# Nanobody variants against a Clostridium DUF1659 protein

Target, a DUF1659 domain-containing protein from Clostridium: MAVTKSIETASLSIEVQSGTDKAGLPVYTKKTFSSVKTDAAAQNVYDVAEAIKGVMEAKTRDYFINESSSLVNA

Starting nanobody (VHH, 120 residues): EVQLLESGGGLVQPGGSLRLSCAASGFTSSFLFSSWVRQAPGKGPEWVSAISDIGGDTDYADSVKGRFTISRDNSKNTLYLQMNSLRAEDTAVYYCRKISLRDIKPTTYRGQGTLVTVSS

Folding the sequences together gives this model.
């Protein structure tokens, strides 16, 4: 009998410049892309993020992997 | 070889509408991500809209929200951009960009663009 953590879902978020504020400073919004494999290597996810940035022709800031895990007592 | 072919550009008056198409040929696997980017004369490229091909989520630049709609028809392997309420500042060459996973690595594809001119 032990509580375990099991990764159920993963997604990729990219901070993409969505505009500028009144002072002309860049404003970033997170764009989230579902259906990342829960066992994906970080380098592979990073490579996808770089490809998305390039295709969007966008100014970006940080990339994130978001993971959601279940807690199960079995 | 995969090719993306944009079409539907042209000359339109302010307030008018155009529907751009991006047909993919030479490829039968699904795309992960599709995007429209535009480049006005003398300016750098500006992202316009994107659609996640797996989840169907759409997103838009603030400058086009409420006026443009991205969509796709997977049976025709075609991406669309419906542009309504066009303004002079929408004048640009519009490019289709797509990403697929080939051999577990992302591969990007880009078209040659279609010109949209909004002027009276």
């Amino acid at each position: 009998m032990a509580v375990t953590k099991s990764i159920e879902t993963a997604s990729l978020s990219i901070e993409v410049q969505s505009g500028t504020d009144k002072a002309g400073l860049p404003v970033y919004t997170k764009k989230t892309f579902s259906s990342v494999k829960t066992d994906a290597a970080a380098q592979n996810v990073y490579d996808v993020a770089e490809a998305i940035k390039g295709v969007m022709e966008a100014k970006t800031r940080d990339y994130f992997i978001n993971e959601s895990s279940s807690l199960v007592n079995a | 070889e995969v090719q993306l072919l944009e079409s539907g550009g042209g000359l339109v008056q302010p307030g008018g509408s155009l529907r751009l198409s991006c047909a993919a040929s030479g490829f039968t696997s699904s795309f992960l991500f599709s995007s429209w980017v535009r480049q006005a004369p003398g300016k750098g490229p500006e992202w316009v809209s994107a659609i996640s091909d797996i989840g169907g989520d759409t997103d838009y630049a603030d400058s086009v929200k409420g006026r443009f709609t991205i969509s796709r028809d997977n049976s025709k392997n075609t991406l669309y951009l419906q542009m309504n309420s066009l303004r002079a500042e929408d004048t640009a060459v519009y490019y289709c960009r797509k990403i697929s996973l080939r051999d577990i690595k992302p591969t990007t594809y880009r078209g040659q663009g279609t010109l949209v001119t909004v002027s009276s």

The site centres on a hydrophobic helical surface formed by target Val48, Ala51, Ile52, Val55 and Met56, with target Phe33 on a nearby strand. The binder covers it with Phe33 from CDR1, Ile99, Pro106 and Thr108 from CDR3, and framework Val37 and Trp47. Binder Asp59 forms a salt bridge with target Lys31, and binder Arg97 with target Glu57. Numbering is sequential along each chain and follows no antibody scheme.

All structures and binding effects here are computed, not measured.

## 1. Ile99Tyr + Pro106Met

Ile99Tyr + Pro106Met ranks lower than the starting design, which remains the baseline. In CDR3, Ile99 rests on target Ala51, Ile52 and Val55, while Pro106 meets target Asp47, Val48 and Ala51. The candidate has no reliable placement, so its contacts are unknown. The larger side chains may crowd the helix, but their effects cannot be separated.

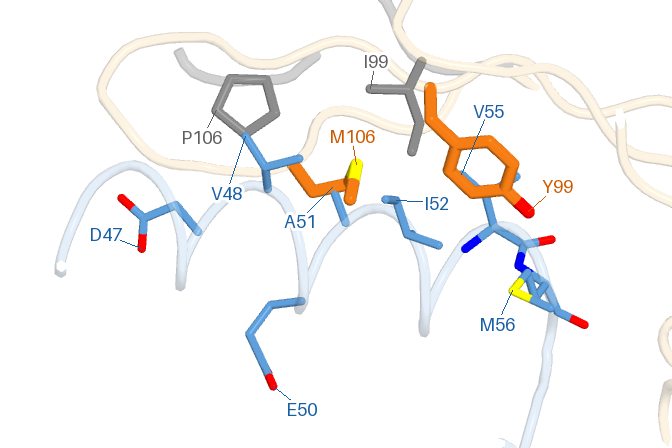
Ile99Tyr + Pro106Met laid onto the baseline pose, with old side chains gray, new ones orange, and target residues, including Val48, Ala51 and Val55, blue. Throughout, dashed lines are the polar contacts of just the one model drawn; a bond that most other predictions lack is treated as absent in the text.

## 2. Ile99Leu + Thr108Tyr

Predicted affinity decreases with Ile99Leu + Thr108Tyr, and the pair is dropped. Thr108, also in CDR3, shares target Ala51 and Val55 with Ile99. Leucine moves the branch point at position 99, and tyrosine puts a large ring in place of a compact threonine. Either could spoil the fit, though the modelled complex is too uncertain to show how.

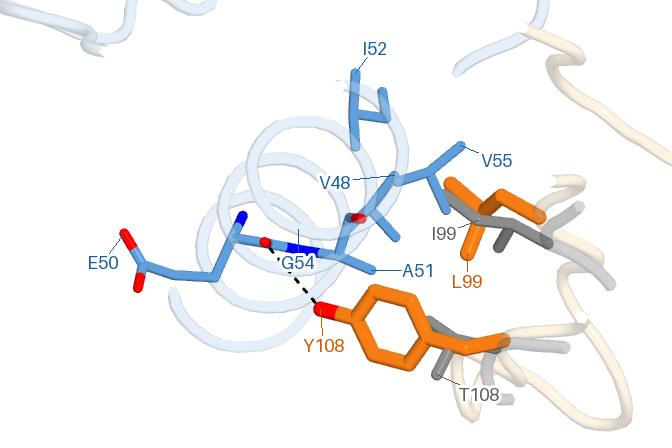
Ile99Leu + Thr108Tyr beside target Ala51, Ile52, Gly54 and Val55.

## 3. Lys98Trp

Lys98Trp is predicted to be harmless, ranking about level with the baseline. Neither side chain at this CDR3 position keeps a consistent contact with the target, which may explain why so large a chemical change matters so little. Elsewhere, binder Leu32 picks up target Val48 without evident benefit. Lys98 stays.

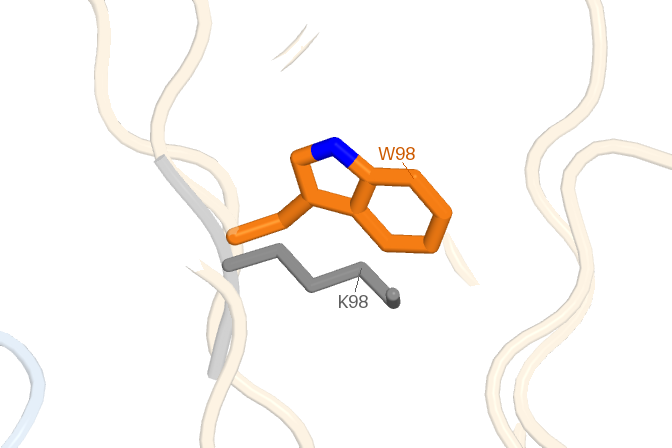
Lys98Trp, with no target residue near enough to draw.

## 4. Ile99Asp

On its own, Ile99Asp is predicted to be damaging, so isoleucine is retained. The candidate cannot be placed with confidence. The likely cause is chemical: aspartate is costly to strip of water, and the nonpolar side chains of target Ala51, Ile52 and Val55, which suit isoleucine, offer its charge no partner.

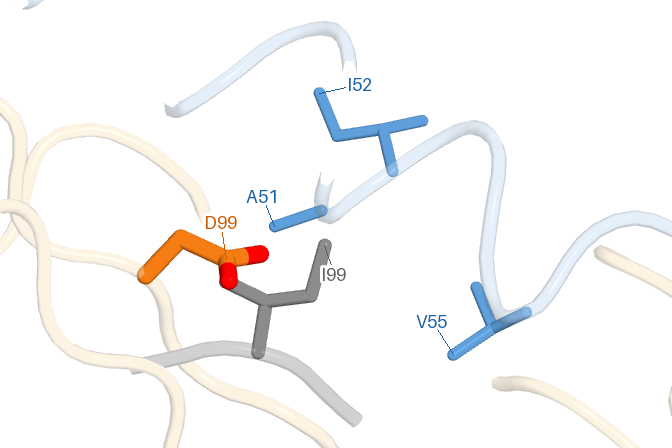
Ile99Asp with target Ala51, Ile52 and Val55.

## 5. Phe33Pro + Ile99Leu

Phe33Pro + Ile99Leu leaves predicted affinity about unchanged and is not carried forward. Proline keeps the ring's contacts with target Ile52, Val55 and Met56 but does not reach target Phe33. Leu99 holds target Ala51 and Ile52 while losing Val55.

The binder also shifts. Its Asp59 loses the salt bridge to target Lys31, and its Arg97 leaves target Val55. In exchange, binder Ser35 meets that valine, and binder Trp47 hydrogen-bonds to the valine's backbone and touches target Glu57. The gains plausibly offset the losses.

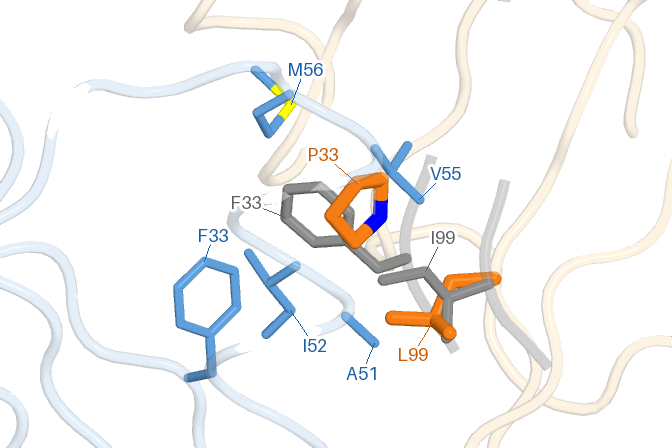
Phe33Pro + Ile99Leu against target Phe33, Ala51, Ile52, Val55 and Met56.

## 6. Lys98Val + Pro106Tyr

Predicted binding is weaker for Lys98Val + Pro106Tyr, and the baseline holds. No dependable pose emerges. Of the replaced residues, only Pro106 steadily touches the target, at Asp47, Val48 and Ala51. Losing its compact, loop-stiffening ring is a reasonable suspect, although an indirect effect of Val98 remains possible.

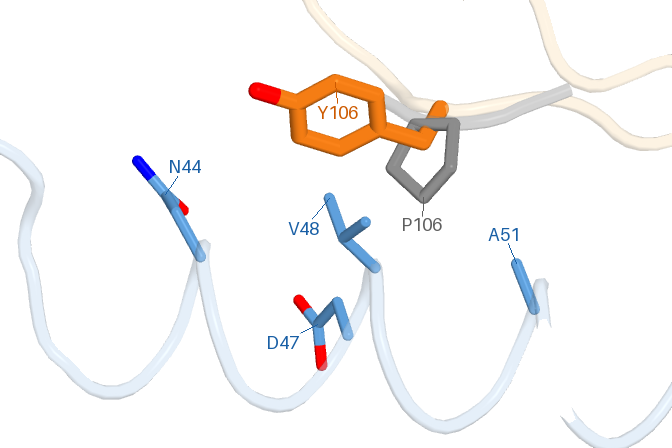
Pro106Tyr near target Asn44, Asp47, Val48 and Ala51.

## 7. Ile99Met + Pro106Thr

The pair Ile99Met + Pro106Thr is predicted to be harmful and is set aside. Both original residues lie against target Ala51, while the positions of their replacements are uncertain. Methionine has a more flexible side chain than isoleucine, and threonine frees the backbone that proline restrains, so CDR3 may be less well shaped for the helix.

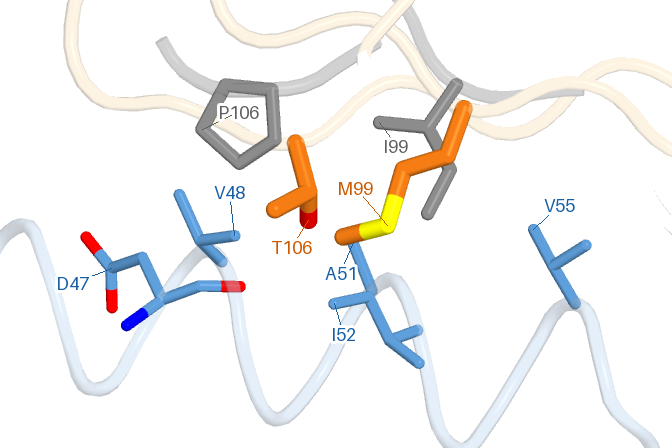
Ile99Met + Pro106Thr laid onto the baseline pose, with target Asp47, Val48, Ala51, Ile52 and Val55.

## 8. Arg97Ala + Ile104Tyr

Predicted affinity increases with Arg97Ala + Ile104Tyr, which becomes the baseline. In CDR3, Ile104 has no lasting target contact, whereas Tyr104 lies against target Lys37, Ala40 and Asn44 and hydrogen-bonds to target Asp39. A ring tipped with a hydroxyl suits this partly polar patch.

Ala97 still touches target Val55 but cannot form the salt bridge to target Glu57, which binder framework Arg110 takes over. The tyrosine's added surface is a plausible source of the gain, though neither mutation is tested alone.

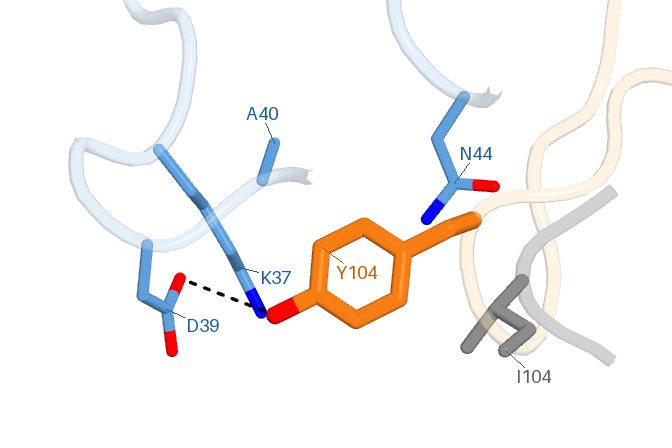
Ile104Tyr with target Lys37, Asp39, Ala40 and Asn44.

## 9. Leu32Asp + Asp59Tyr

Leu32Asp + Asp59Tyr ranks lower and is not kept. In CDR1, Leu32 grazes target Val48, while Asp32 finds no stable partner. In CDR2, Tyr59 lies against target Lys31 but gives up the aspartate's salt bridge.

Elsewhere, binder Asp62 reaches target Ser18, binder Leu101 meets target Val48, and Tyr104 hydrogen-bonds to the backbone of target Ser35, while Thr108 leaves target Ala51. The lost charge pair, or a new charge near a hydrophobic surface, may outweigh the additions.

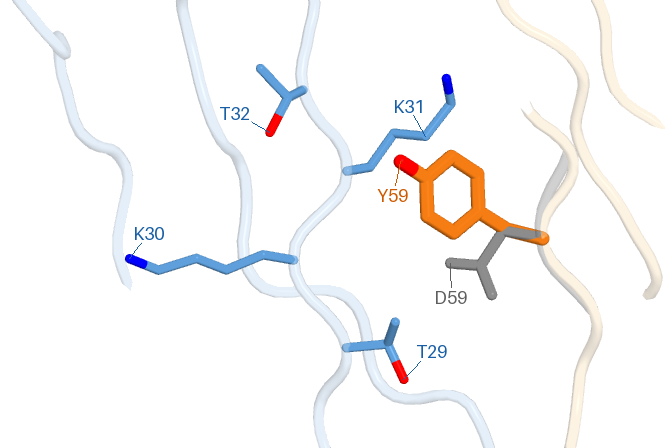
Asp59Tyr, with the old binder laid onto the new pose, beside target Thr29, Lys30, Lys31 and Thr32.

## 10. Tyr104Phe + Thr108Leu

With Tyr104Phe + Thr108Leu, predicted binding is weaker, and the baseline is unchanged. Phenylalanine lacks the hydroxyl available to bond with target Asp39, and leucine adds bulk where Thr108 meets target Ala51 and Val55. Both are possible costs, but there is no trustworthy pose to distinguish them.

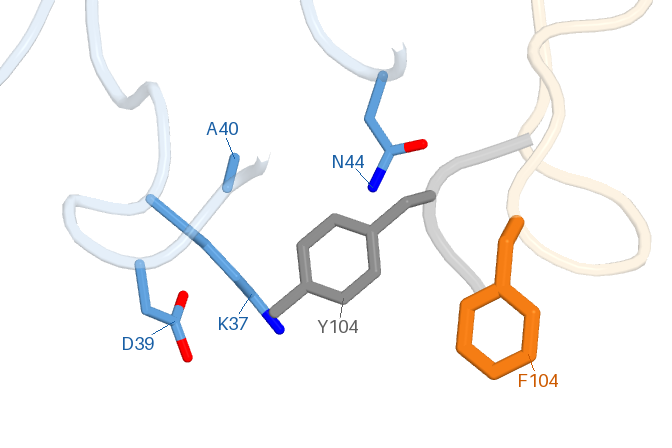
Tyr104Phe laid onto the baseline pose, with target Lys37, Asp39, Ala40 and Asn44.

## 11. Ile99Met + Tyr104Leu

Ile99Met + Tyr104Leu is predicted to be tolerated, roughly matching the baseline without replacing it. Met99 keeps target Ala51 and trades target Ile52 and Val55 for Val48. Leu104 retains only target Asn44. Binder Ser35 gains target Val55, and Pro106 loses target Val48.

These contacts do not readily explain the level outcome. They do caution against treating the hydrogen bond from Tyr104 as essential.

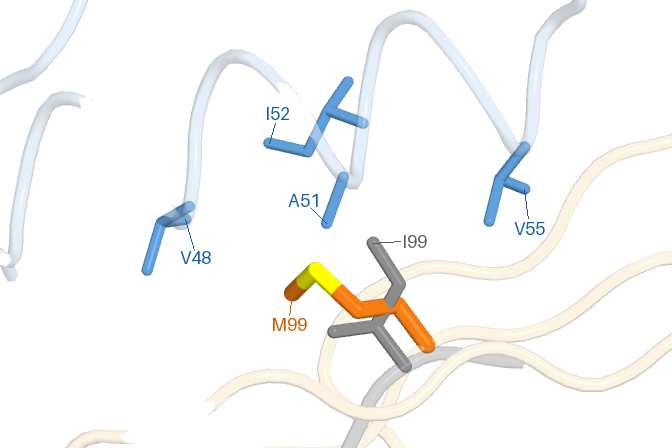
Ile99Met beside target Val48, Ala51, Ile52 and Val55.

## 12. Ile99Leu + Pro106Val

Ile99Leu + Pro106Val decreases predicted affinity, so neither mutation is adopted. Val106 touches the same target residues as proline, but Leu99 loses target Val55, and the unchanged Tyr104 comes away from target Lys37 and Ala40. This suggests that modest substitutions in CDR3 can disturb packing elsewhere along the loop.

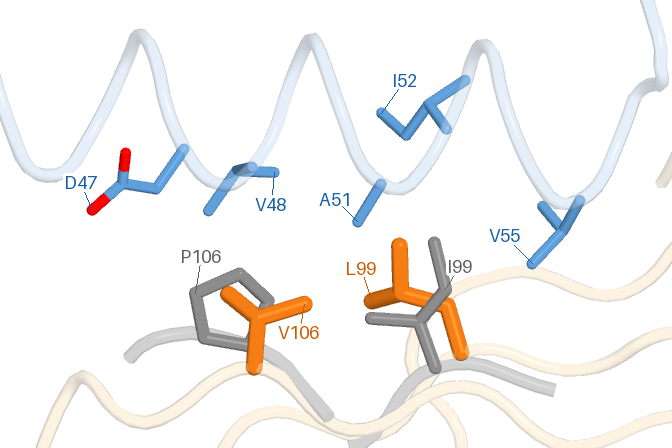
Ile99Leu + Pro106Val against target Asp47, Val48, Ala51, Ile52 and Val55.

## 13. Leu32Ile

The single mutation Leu32Ile is predicted to be helpful and joins the baseline. Both isomers only brush target Val48, so the contacts do not account for the gain. Branching closer to the backbone might steady CDR1 next to binder Phe33, but that is conjecture.

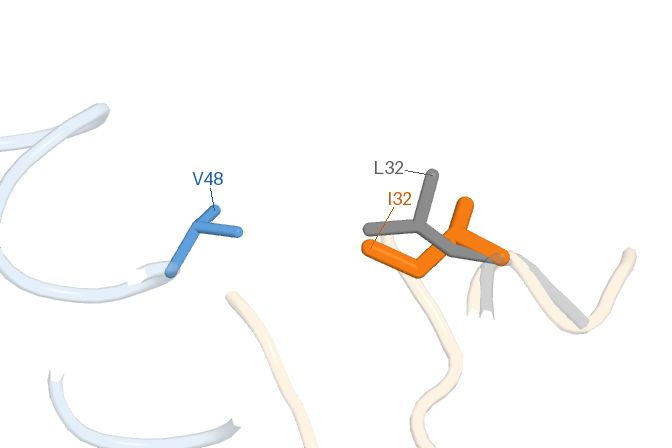
Leu32Ile beside target Val48.

## 14. Ile99Leu + Tyr104Phe

The candidate carrying Ile99Leu + Tyr104Phe ranks lower and is dropped. Phe104 preserves the packing against target Lys37, Ala40 and Asn44 but loses the hydrogen bond to target Asp39. Leu99 again misses target Val55, and binder Leu101 replaces Pro106 against target Val48.

Either mutation could contribute. Since Leu104 is tolerated in candidate 11, the missing hydroxyl is unlikely to be the whole explanation.

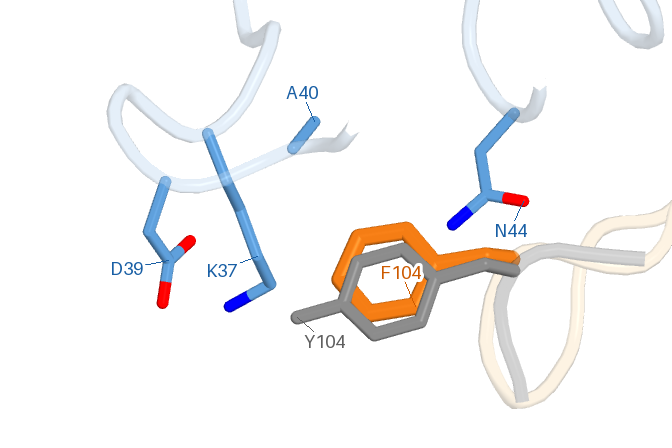
Tyr104Phe among target Lys37, Asp39, Ala40 and Asn44.

## 15. Ser35Val + Ile54Ser

Predicted binding is stronger with Ser35Val + Ile54Ser, and both mutations are carried forward. In CDR1, binder Ser35 only skims target Val55 and Met56, whereas valine packs against them. In CDR2, Ile54 lies against target Ser35, and the smaller Ser54 makes only light contact with target Ser34 and Ser35. Binder Val37 loses target Glu57.

Each replacement seems better matched to its surroundings, with a nonpolar group at the helix and a polar one by the serine loop. Their separate contributions are unknown.

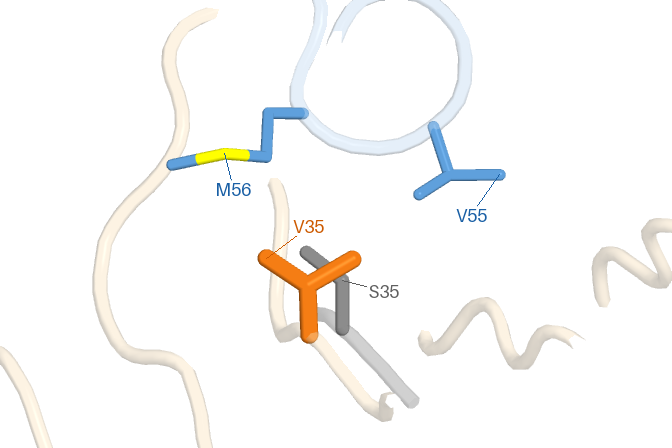
Ser35Val with target Val55 and Met56.

## 16. Ser52Glu + Ala97Arg

Ser52Glu + Ala97Arg is predicted to be advantageous and becomes the baseline. In CDR2, Ser52 has no persistent target contact. The longer glutamate reaches target Phe33 and Ser34 and hydrogen-bonds to the backbone and side chains of target Ser34 and Ser35, whose amides and hydroxyls are natural donors for a carboxylate.

The restored Arg97 lies against target Val55 and Glu57, hydrogen-bonding to the valine's backbone and forming a salt bridge with the glutamate. Binder Ile32 also gains target Ser35. Both mutations add polar contacts, so neither can take sole credit.

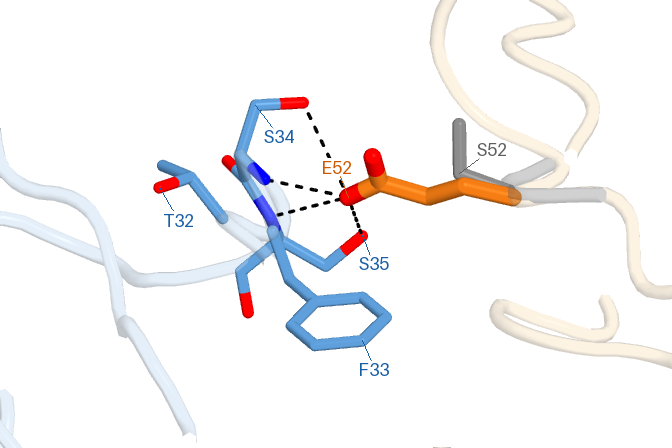
Ser52Glu beside target Thr32, Phe33, Ser34 and Ser35.

## 17. Phe33Ser + Arg97Tyr

Predicted affinity decreases sharply with Phe33Ser + Arg97Tyr, and the baseline stands. The candidate has no reliable binding geometry. Serine removes the ring that covers target Phe33, Ile52, Val55 and Met56, and tyrosine removes a charge paired with target Glu57. Earlier candidates accommodate Pro33 and Ala97, so the cost may come from polarity at position 33, a bulky ring at 97, or both.

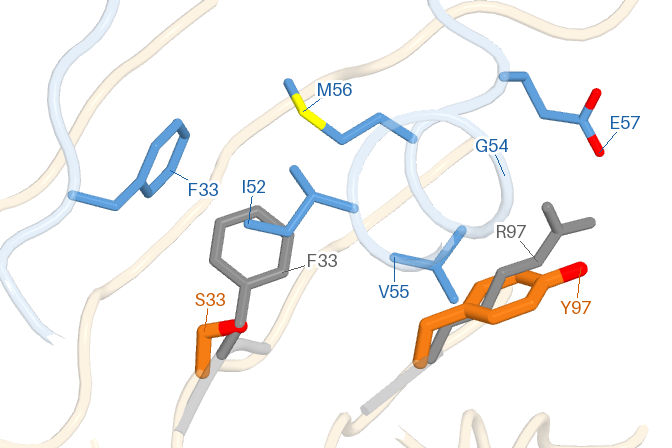
Phe33Ser + Arg97Tyr laid onto the baseline pose, with target Phe33, Ile52, Val55, Met56 and Glu57.

## The best design and what the target wants

Candidate 16 is the best overall, ranking far higher than the start, with a confidently predicted interface. Its net mutations are Leu32Ile + Ser35Val + Ser52Glu + Ile54Ser + Ile104Tyr.

Final sequence: EVQLLESGGGLVQPGGSLRLSCAASGFTSSFIFSVWVRQAPGKGPEWVSAIEDSGGDTDYADSVKGRFTISRDNSKNTLYLQMNSLRAEDTAVYYCRKISLRDYKPTTYRGQGTLVTVSS

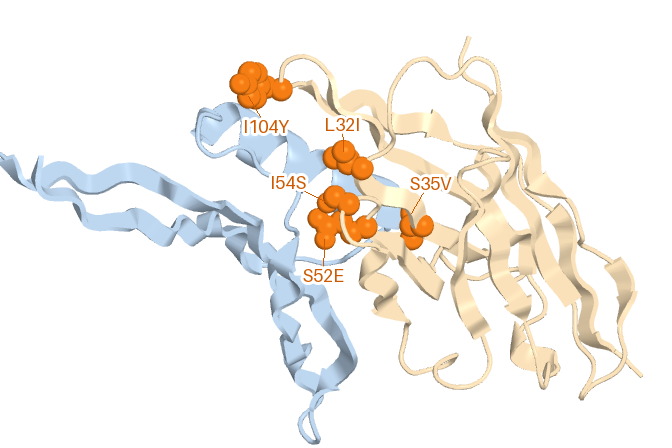
The whole final complex, with the target pale blue, the binder pale orange, and side chains that differ from the start as orange spheres.

The predictions favor close, mostly nonpolar cover over the target helix. Binder Phe33, Val35, Ile99, Pro106 and Thr108 supply it, supported by framework Val37 and Trp47. No candidate that replaces Ile99 ranks higher, although leucine and methionine are each tolerated in one pairing. Isoleucine is also preferred to leucine at binder position 32, for unclear reasons.

Around that core, they favor polar partners. Binder Glu52 and Ser54 both hydrogen-bond to target Ser34 and Ser35 in the final model, and binder Tyr104 combines packing with a hydrogen bond to target Asp39. Charges are matched, with binder Asp59 facing target Lys31, and binder Arg97 and Arg110 facing target Glu57.

The clearest thing to avoid is aspartate at binder position 99, predicted to be harmful by itself. With less certainty, because the mutations come in pairs, the predictions also disfavor replacing Pro106, enlarging Thr108, placing phenylalanine at 104, combining Asp32 with Tyr59, and especially combining Ser33 with Tyr97.